A nanobody against an Entamoeba C2 domain

Picture an isoleucine on one strand of a protein, with the binding loops of a nanobody converging on its greasy side chain. That protein, a C2 domain-containing protein from Entamoeba, is our target. Every structure and outcome here comes from computer prediction, and none is measured.

The target sequence is: MKISVRLGEAQFEKSTKLTLNLSEVQICQGRFIIVQCGDQKFQSSTEKTSTPQFSDCFSINIVPSQRPMILFEYYETFIVKSSVYKAFVIIETNHLSYNKDVSQWIEFSNGGRLFVTLRLCN

Our starting nanobody is: EVQLVESGGGLVQTGGSLRLSCTASGSNFRIFGRGWYRQVPGTQYELVAGINIFGNKFYEDSVKGRFTISRDNAKNTLYLQMNSLKPEDTGMYYCAGWVLRIRKYSWGQGTQVTVSS

The predicted pose of the binder on its target:
């Protein structure tokens, strides 16, 4: 049994990190989402704008009686340093009905929003 | 209501160590996805270190190798071990965590860390 997770439109605030070290002036080059459930991890495409249109679709394997929590993590990328974790949201799946799409805007801890569609299926 | 209480801040010399603690309390809530944030006066809040609900840890690049995040789930306590401290680590350190039932981030009151040269 699986939970299908389809990513859609997102809205993130533009971010600029100003540092006192001029070599560290950083402008966000891209944004991506990590979707995690237990040990299962999925990474979206990296999108350049603050209002991206994701089209990624992930399949999470579950035990038929299981209704797990799903973690969404928001990352920003930069030219000369590691990707930076910015925000997250956790959603419960206990409301999913078999073979029925549930679509919703989810709100990250920083106020960013992502449209997701979940489906409990075989 | 969920309460986060930080402790362990203080004044320390460059090269010294501090261990921050953050204890979560409150009826009928659990904190998920915990992290330490810092604010240098006149700057934005920055995530220093965090643990997600599945136990994955992450660190800001400037603290990697020097800071270690950990948790004790039985005590609802999050720790930040801060080694090899530098003056640029000076700031107010906040513990924060996700409260699933209300879908909001809960913040502590902060603990001051001051690193003298």
């Amino acid at each position: 049994m699986k939970i299908s997770v389809r990513l859609g439109e997102a809205q993130f605030e533009k971010s600029t990190k100003l540092t006192l070290n001029l070599s560290e002036v950083q402008i966000c080059q891209g944004r991506f989402i990590i979707v995690q459930c237990g040990d299962q991890k999925f990474q979206s495409s990296t999108e350049k704008t603050s209002t991206p249109q994701f089209s990624d679709c992930f399949s999470i394997n579950i035990v038929p009686s299981q209704r797990p929590m799903i973690l969404f993590e928001y990352y920003e990328t930069f030219i000369v340093k590691s990707s930076v974790y910015k925000a997250f949201v956790i959603i419960e799946t206990n409301h999913l009905s078999y073979n029925k799409d549930v679509s919703q805007w989810i709100e990250f801890s920083n106020g960013g929003r992502l449209f997701v569609t979940l489906r409990l299926c075989n | 209501e969920v309460q986060l209480v930080e402790s362990g801040g203080g004044l320390v010399q460059t090269g010294g160590s501090l261990r921050l603690s953050c204890t979560a309390s409150g009826s009928n809530f659990r904190i998920f996805g915990r992290g330490w944030y810092r604010q240098v006066p006149g700057t934005q809040y920055e995530l220093v270190a965090g643990i997600n609900i599945f136990g994955n840890k992450f660190y800001e690049d400037s603290v990697k190798g020097r800071f270690t995040i950990s948790r004790d789930n039985a005590k609802n306590t999050l720790y930040l071990q801060m080694n090899s401290l530098k003056p640029e680590d000076t700031g107010m350190y906040y513990c924060a965590g996700w409260v699933l039932r209300i879908r909001k981030y809960s913040w502590g009151q902060g603990t001051q860390v001051t690193v003298s040269s």

We number sequentially along each chain, without an antibody scheme, which makes that isoleucine target I90. Each mutant is compared with the template, our best design so far.

We begin in binder CDR3 with W98→E. The tryptophan rests against target F88, I90 and S109. After this substitution, the binder is predicted to bind more loosely. No reliable pose emerges, plausibly because a charged carboxylate cannot cover a hydrophobic patch as a ring does.

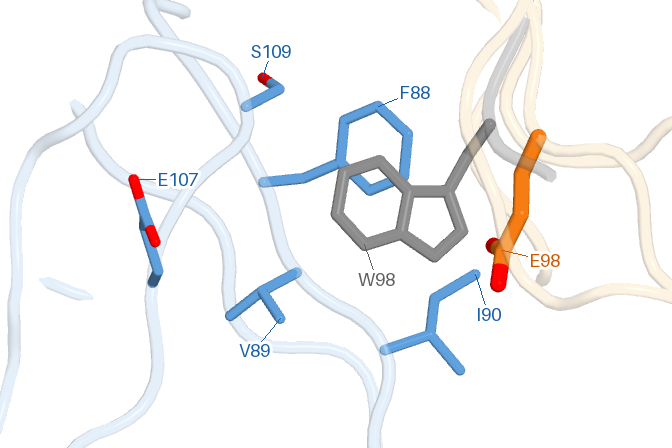
W98→E laid onto the earlier pose near target F88, I90 and S109, with the old side chain gray, the new one orange and the target's residues blue. Each close-up shows one of several predicted models, with close polar atoms joined by dashes; the description keeps to bonds found in a majority of the models.

Further along CDR3, Y105→Q replaces a tyrosine lying against target F88 and S109. This mutant is predicted to bind more tightly, and it becomes the template. The glutamine only grazes those residues, so the contacts do not explain the gain.

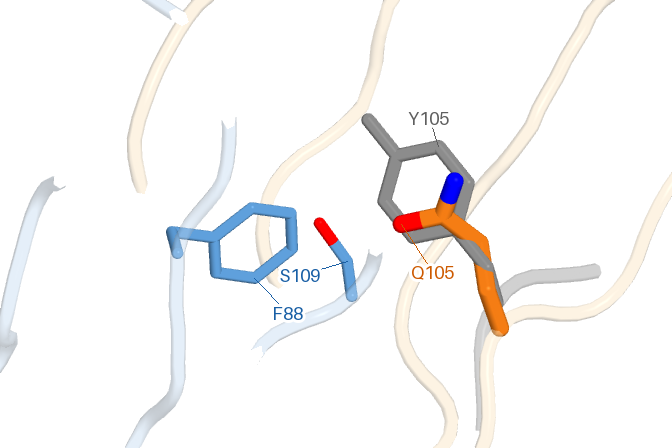
Y105→Q beside target F88 and S109.

R103→I, in the same loop, changes an arginine with no lasting hold on the target. The mutant's predicted grip loosens sharply, and its placement is uncertain. No lost contact accounts for this. Perhaps the arginine matters for the loop's shape or charge, and we keep it.

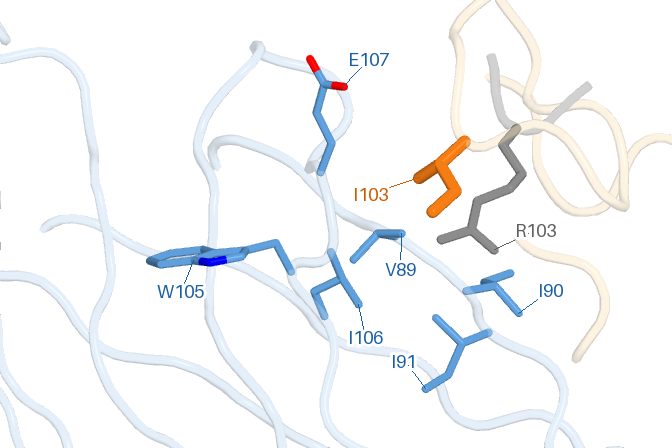
R103→I with target V89, I90, I91, W105, I106 and E107.

Now take L100→S, where the CDR3 leucine leans on target I90 and E92. The modelled complex shows impaired binding and has no trustworthy pose. Serine is probably too short and polar to cover I90.

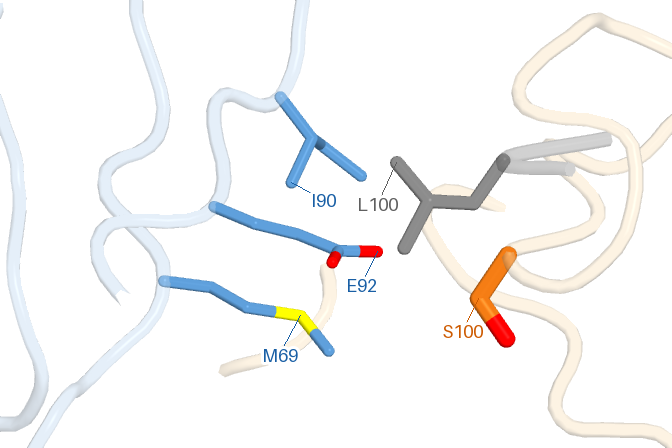
L100→S near target M69, I90 and E92.

L100→D puts an acid in place of the same leucine. If we make this substitution, the template is expected to remain the better binder. The pose is again doubtful. Aspartate gives up the hydrophobic contact and may also be repelled by target E92.

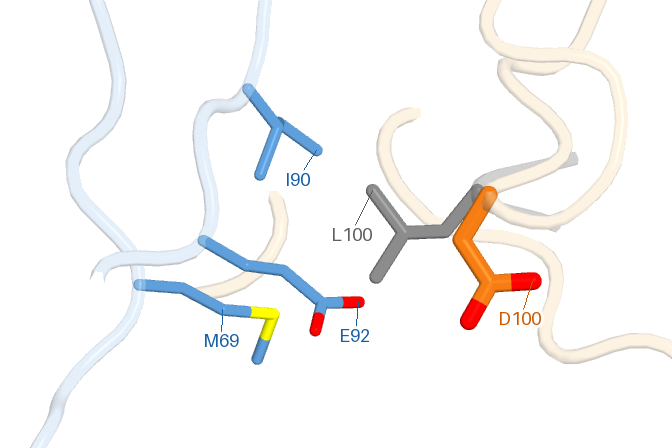
L100→D near target M69, I90 and E92.

W98→P returns to the tryptophan, which in this template touches target F88, V89, I90 and S109. With proline, the binder is computed to bind far more loosely, and it has no dependable pose. Proline lacks the broad aromatic face and may distort the backbone too.

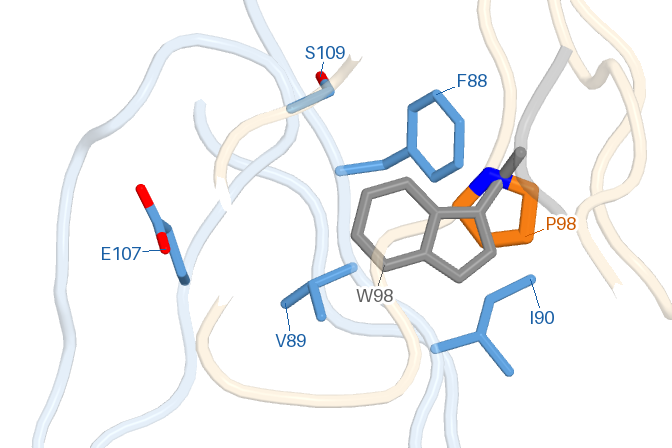
W98→P near target F88, V89, I90 and S109.

In CDR1, G33→N adds a side chain where glycine just brushes target F88. This mutant is expected to bind much more tightly, and it is our new template. The asparagine nestles against target F88 and I90. Elsewhere, binder L100 reaches target M69, while binder N52 loses its hydrogen bond to target E73. Filling the space that glycine leaves empty seems to outweigh that loss.

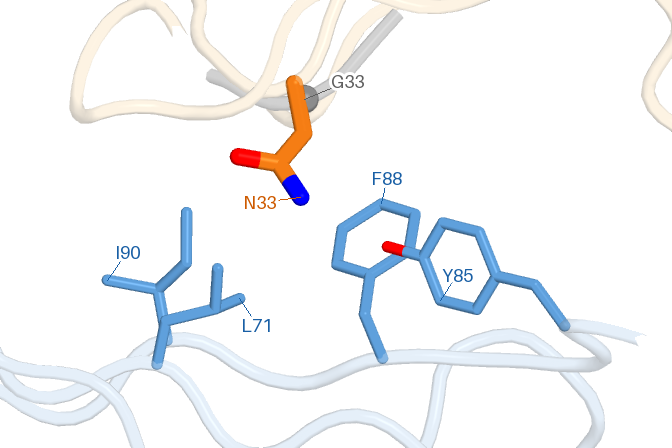
G33→N among target L71, Y85, F88 and I90.

W98→Q sets a neutral amide where the tryptophan covers target F88, I90 and S109. The computed grip loosens greatly, with no convincing pose. Since glutamine is uncharged, the glutamate's trouble probably goes beyond charge to the missing ring.

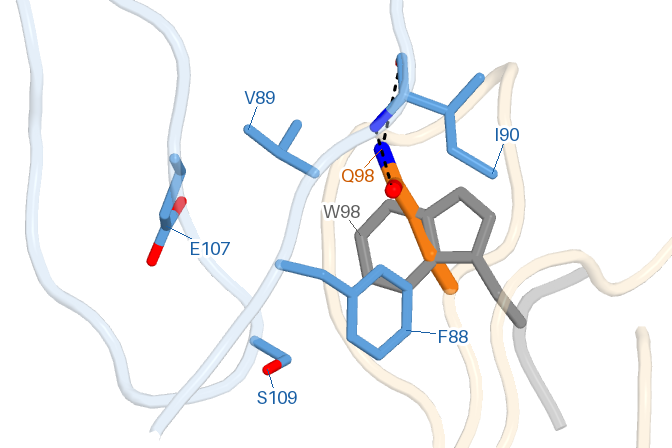
W98→Q near target F88, I90 and S109.

We move to CDR2 for F54→Q. This phenylalanine lies across target Q36, C37, G38 and L71. The complex is predicted to show severely impaired binding, and the binder cannot be placed reliably. Glycine has no side chain, so target G38 may offer a flat spot better suited to a ring than to a flexible amide.

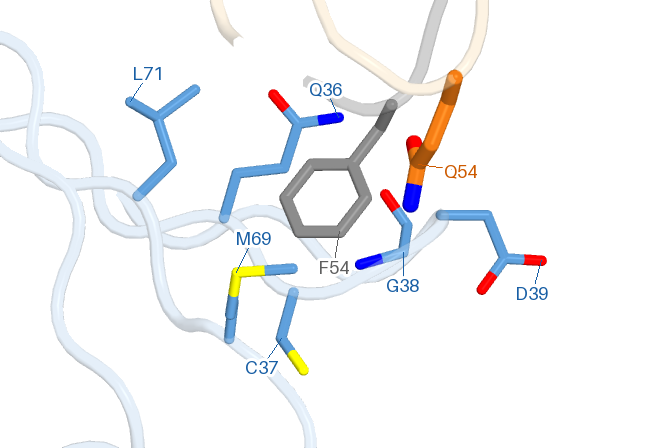
F54→Q laid onto the earlier pose near target Q36, C37, G38 and L71.

W98→I offers target F88, I90 and S109 a branched hydrocarbon in place of tryptophan. Here the template is predicted to be the better binder by a wide margin, and the mutant's pose is uncertain. Hydrophobicity alone appears insufficient, perhaps because isoleucine lacks a ring's reach and flatness.

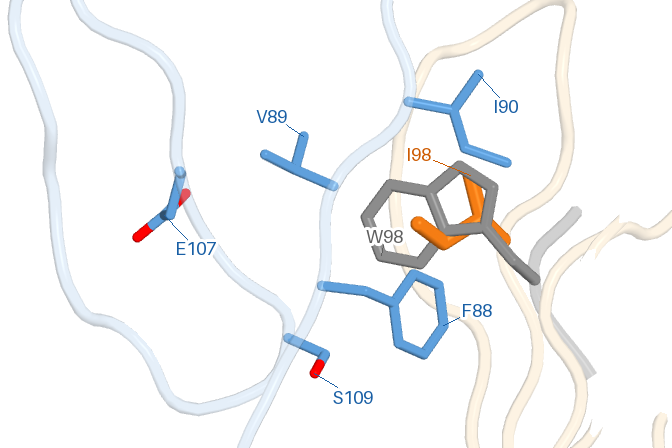
W98→I near target F88, I90 and S109.

F54→I brings the same side chain to the phenylalanine's place over target Q36, C37, G38 and L71. After this substitution, predicted binding is far looser, with no credible pose. Shape seems to matter here as well as greasiness.

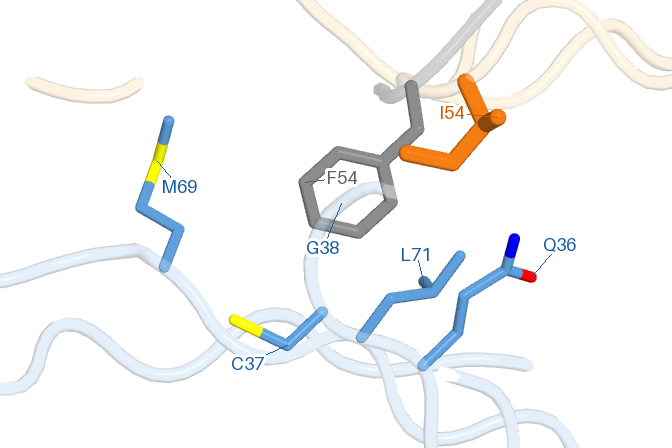
F54→I near target Q36, C37, G38 and L71.

F54→D swaps that ring and its contacts for a short acid. This binder is expected to hold the target much less tightly, and its position is unresolved. Aspartate would cover less surface, and burying its charge against target L71 would probably be costly.

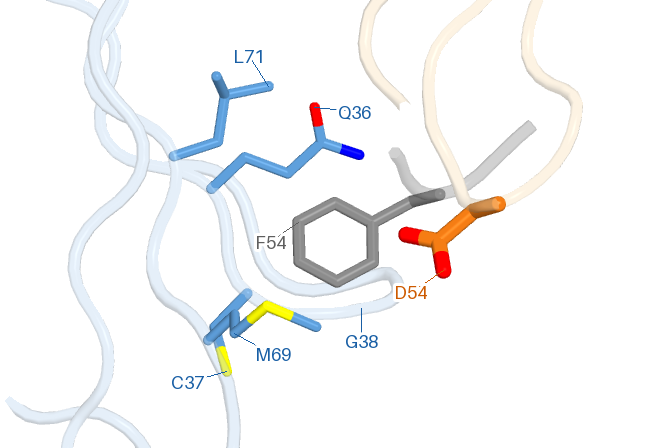
F54→D laid onto the earlier pose near target Q36, C37, G38 and L71.

Also in CDR2, F58→H changes a phenylalanine that sits against target Y85. The predicted grip tightens, and we adopt this mutant as the template. Histidine keeps the Y85 contact and adds a hydrogen bond to target E73, while binder N52 regains its own bond to E73. The likely advantage is a ring that can both pack and donate a hydrogen bond.

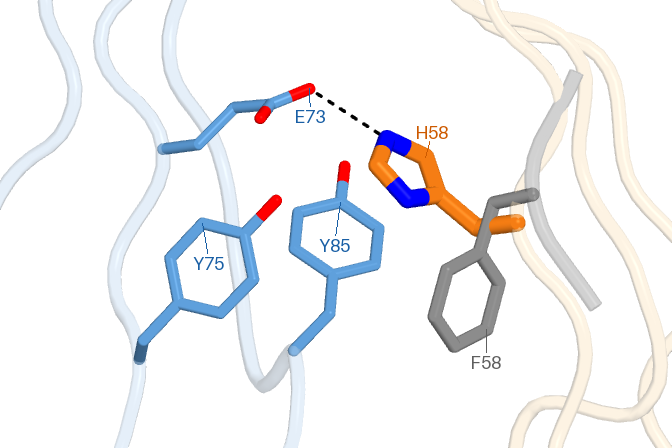
F58→H beside target E73, Y75 and Y85.

W98→Y puts a phenol where the tryptophan meets target F88, I90 and S109. The modelled complex shows essentially unchanged binding, so the template stays. Tyrosine loses S109 but still presses on F88 and I90, suggesting that an aromatic face on those residues is what counts.

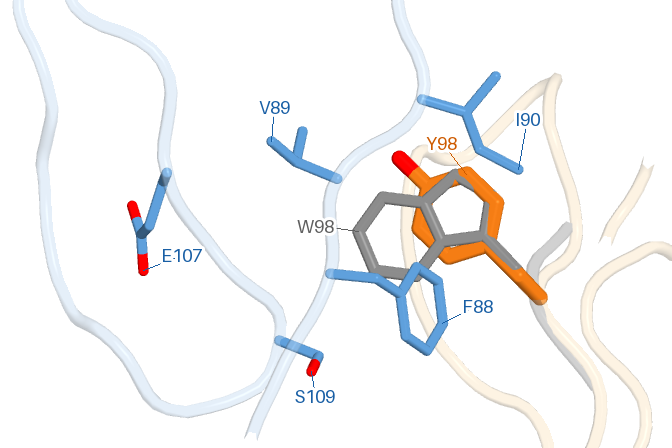
W98→Y near target F88, I90 and S109.

F54→S leaves a small hydroxyl side chain where the ring spans target Q36, C37, G38 and L71. If we make it, the template is predicted to be much the better binder. The pose shifts, and serine makes no consistent contact with the target. The ring probably helps anchor the whole nanobody.

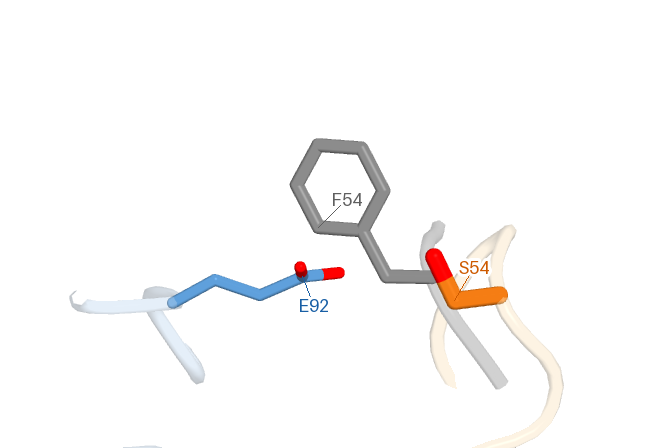
F54→S with the old binder laid onto the new pose and target E92 drawn.

Back in CDR1, F32→V shrinks a phenylalanine that now rests on target M69. After this substitution, the binder is expected to bind about as before, and we retain the template. Valine only skims target I90. Binder W98 loses target I90 and S109, and binder L100 loses target E92. The contacts do not explain why these losses cost so little.

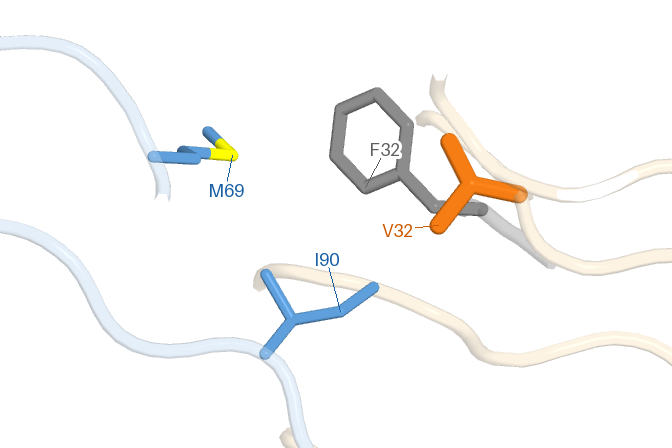
F32→V near target M69 and I90.

Our best design therefore carries G33→N, F58→H and Y105→Q. It is predicted to bind far better than the starting nanobody, and its modelled interface is confident.

Its sequence is: EVQLVESGGGLVQTGGSLRLSCTASGSNFRIFNRGWYRQVPGTQYELVAGINIFGNKHYEDSVKGRFTISRDNAKNTLYLQMNSLKPEDTGMYYCAGWVLRIRKQSWGQGTQVTVSS

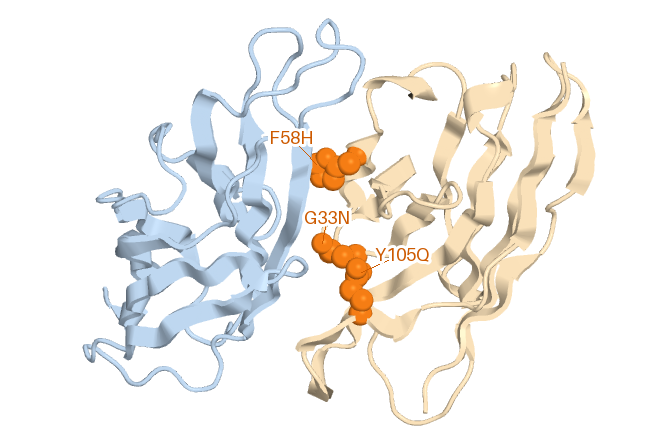
The whole final complex, with the target pale blue, the binder pale orange and the side chains that differ from the start as orange spheres.

So what does this target want? The predictions favor a well-covered hydrophobic patch around target F88 and I90, with tryptophan or tyrosine at binder 98, leucine at 100 and asparagine rather than glycine at 33. They favor phenylalanine at binder 54, lying over target Q36, C37, G38 and L71. They also favor histidine at binder 58, which packs against target Y85 while hydrogen bonding to target E73.

Binder N52 and N56 add hydrogen bonds to target Q36, binder I53 covers target M69, L71 and I90, and framework L47 meets target Y85, though we have no mutants to test them. At binder 105 the predictions prefer glutamine to tyrosine, and at 32 they tolerate valine. They argue against giving up the aromatic rings at binder 54 and 98, even for isoleucine, against short polar or acidic side chains at 100, and against trading R103 for isoleucine, even though that arginine has no steady partner on the target.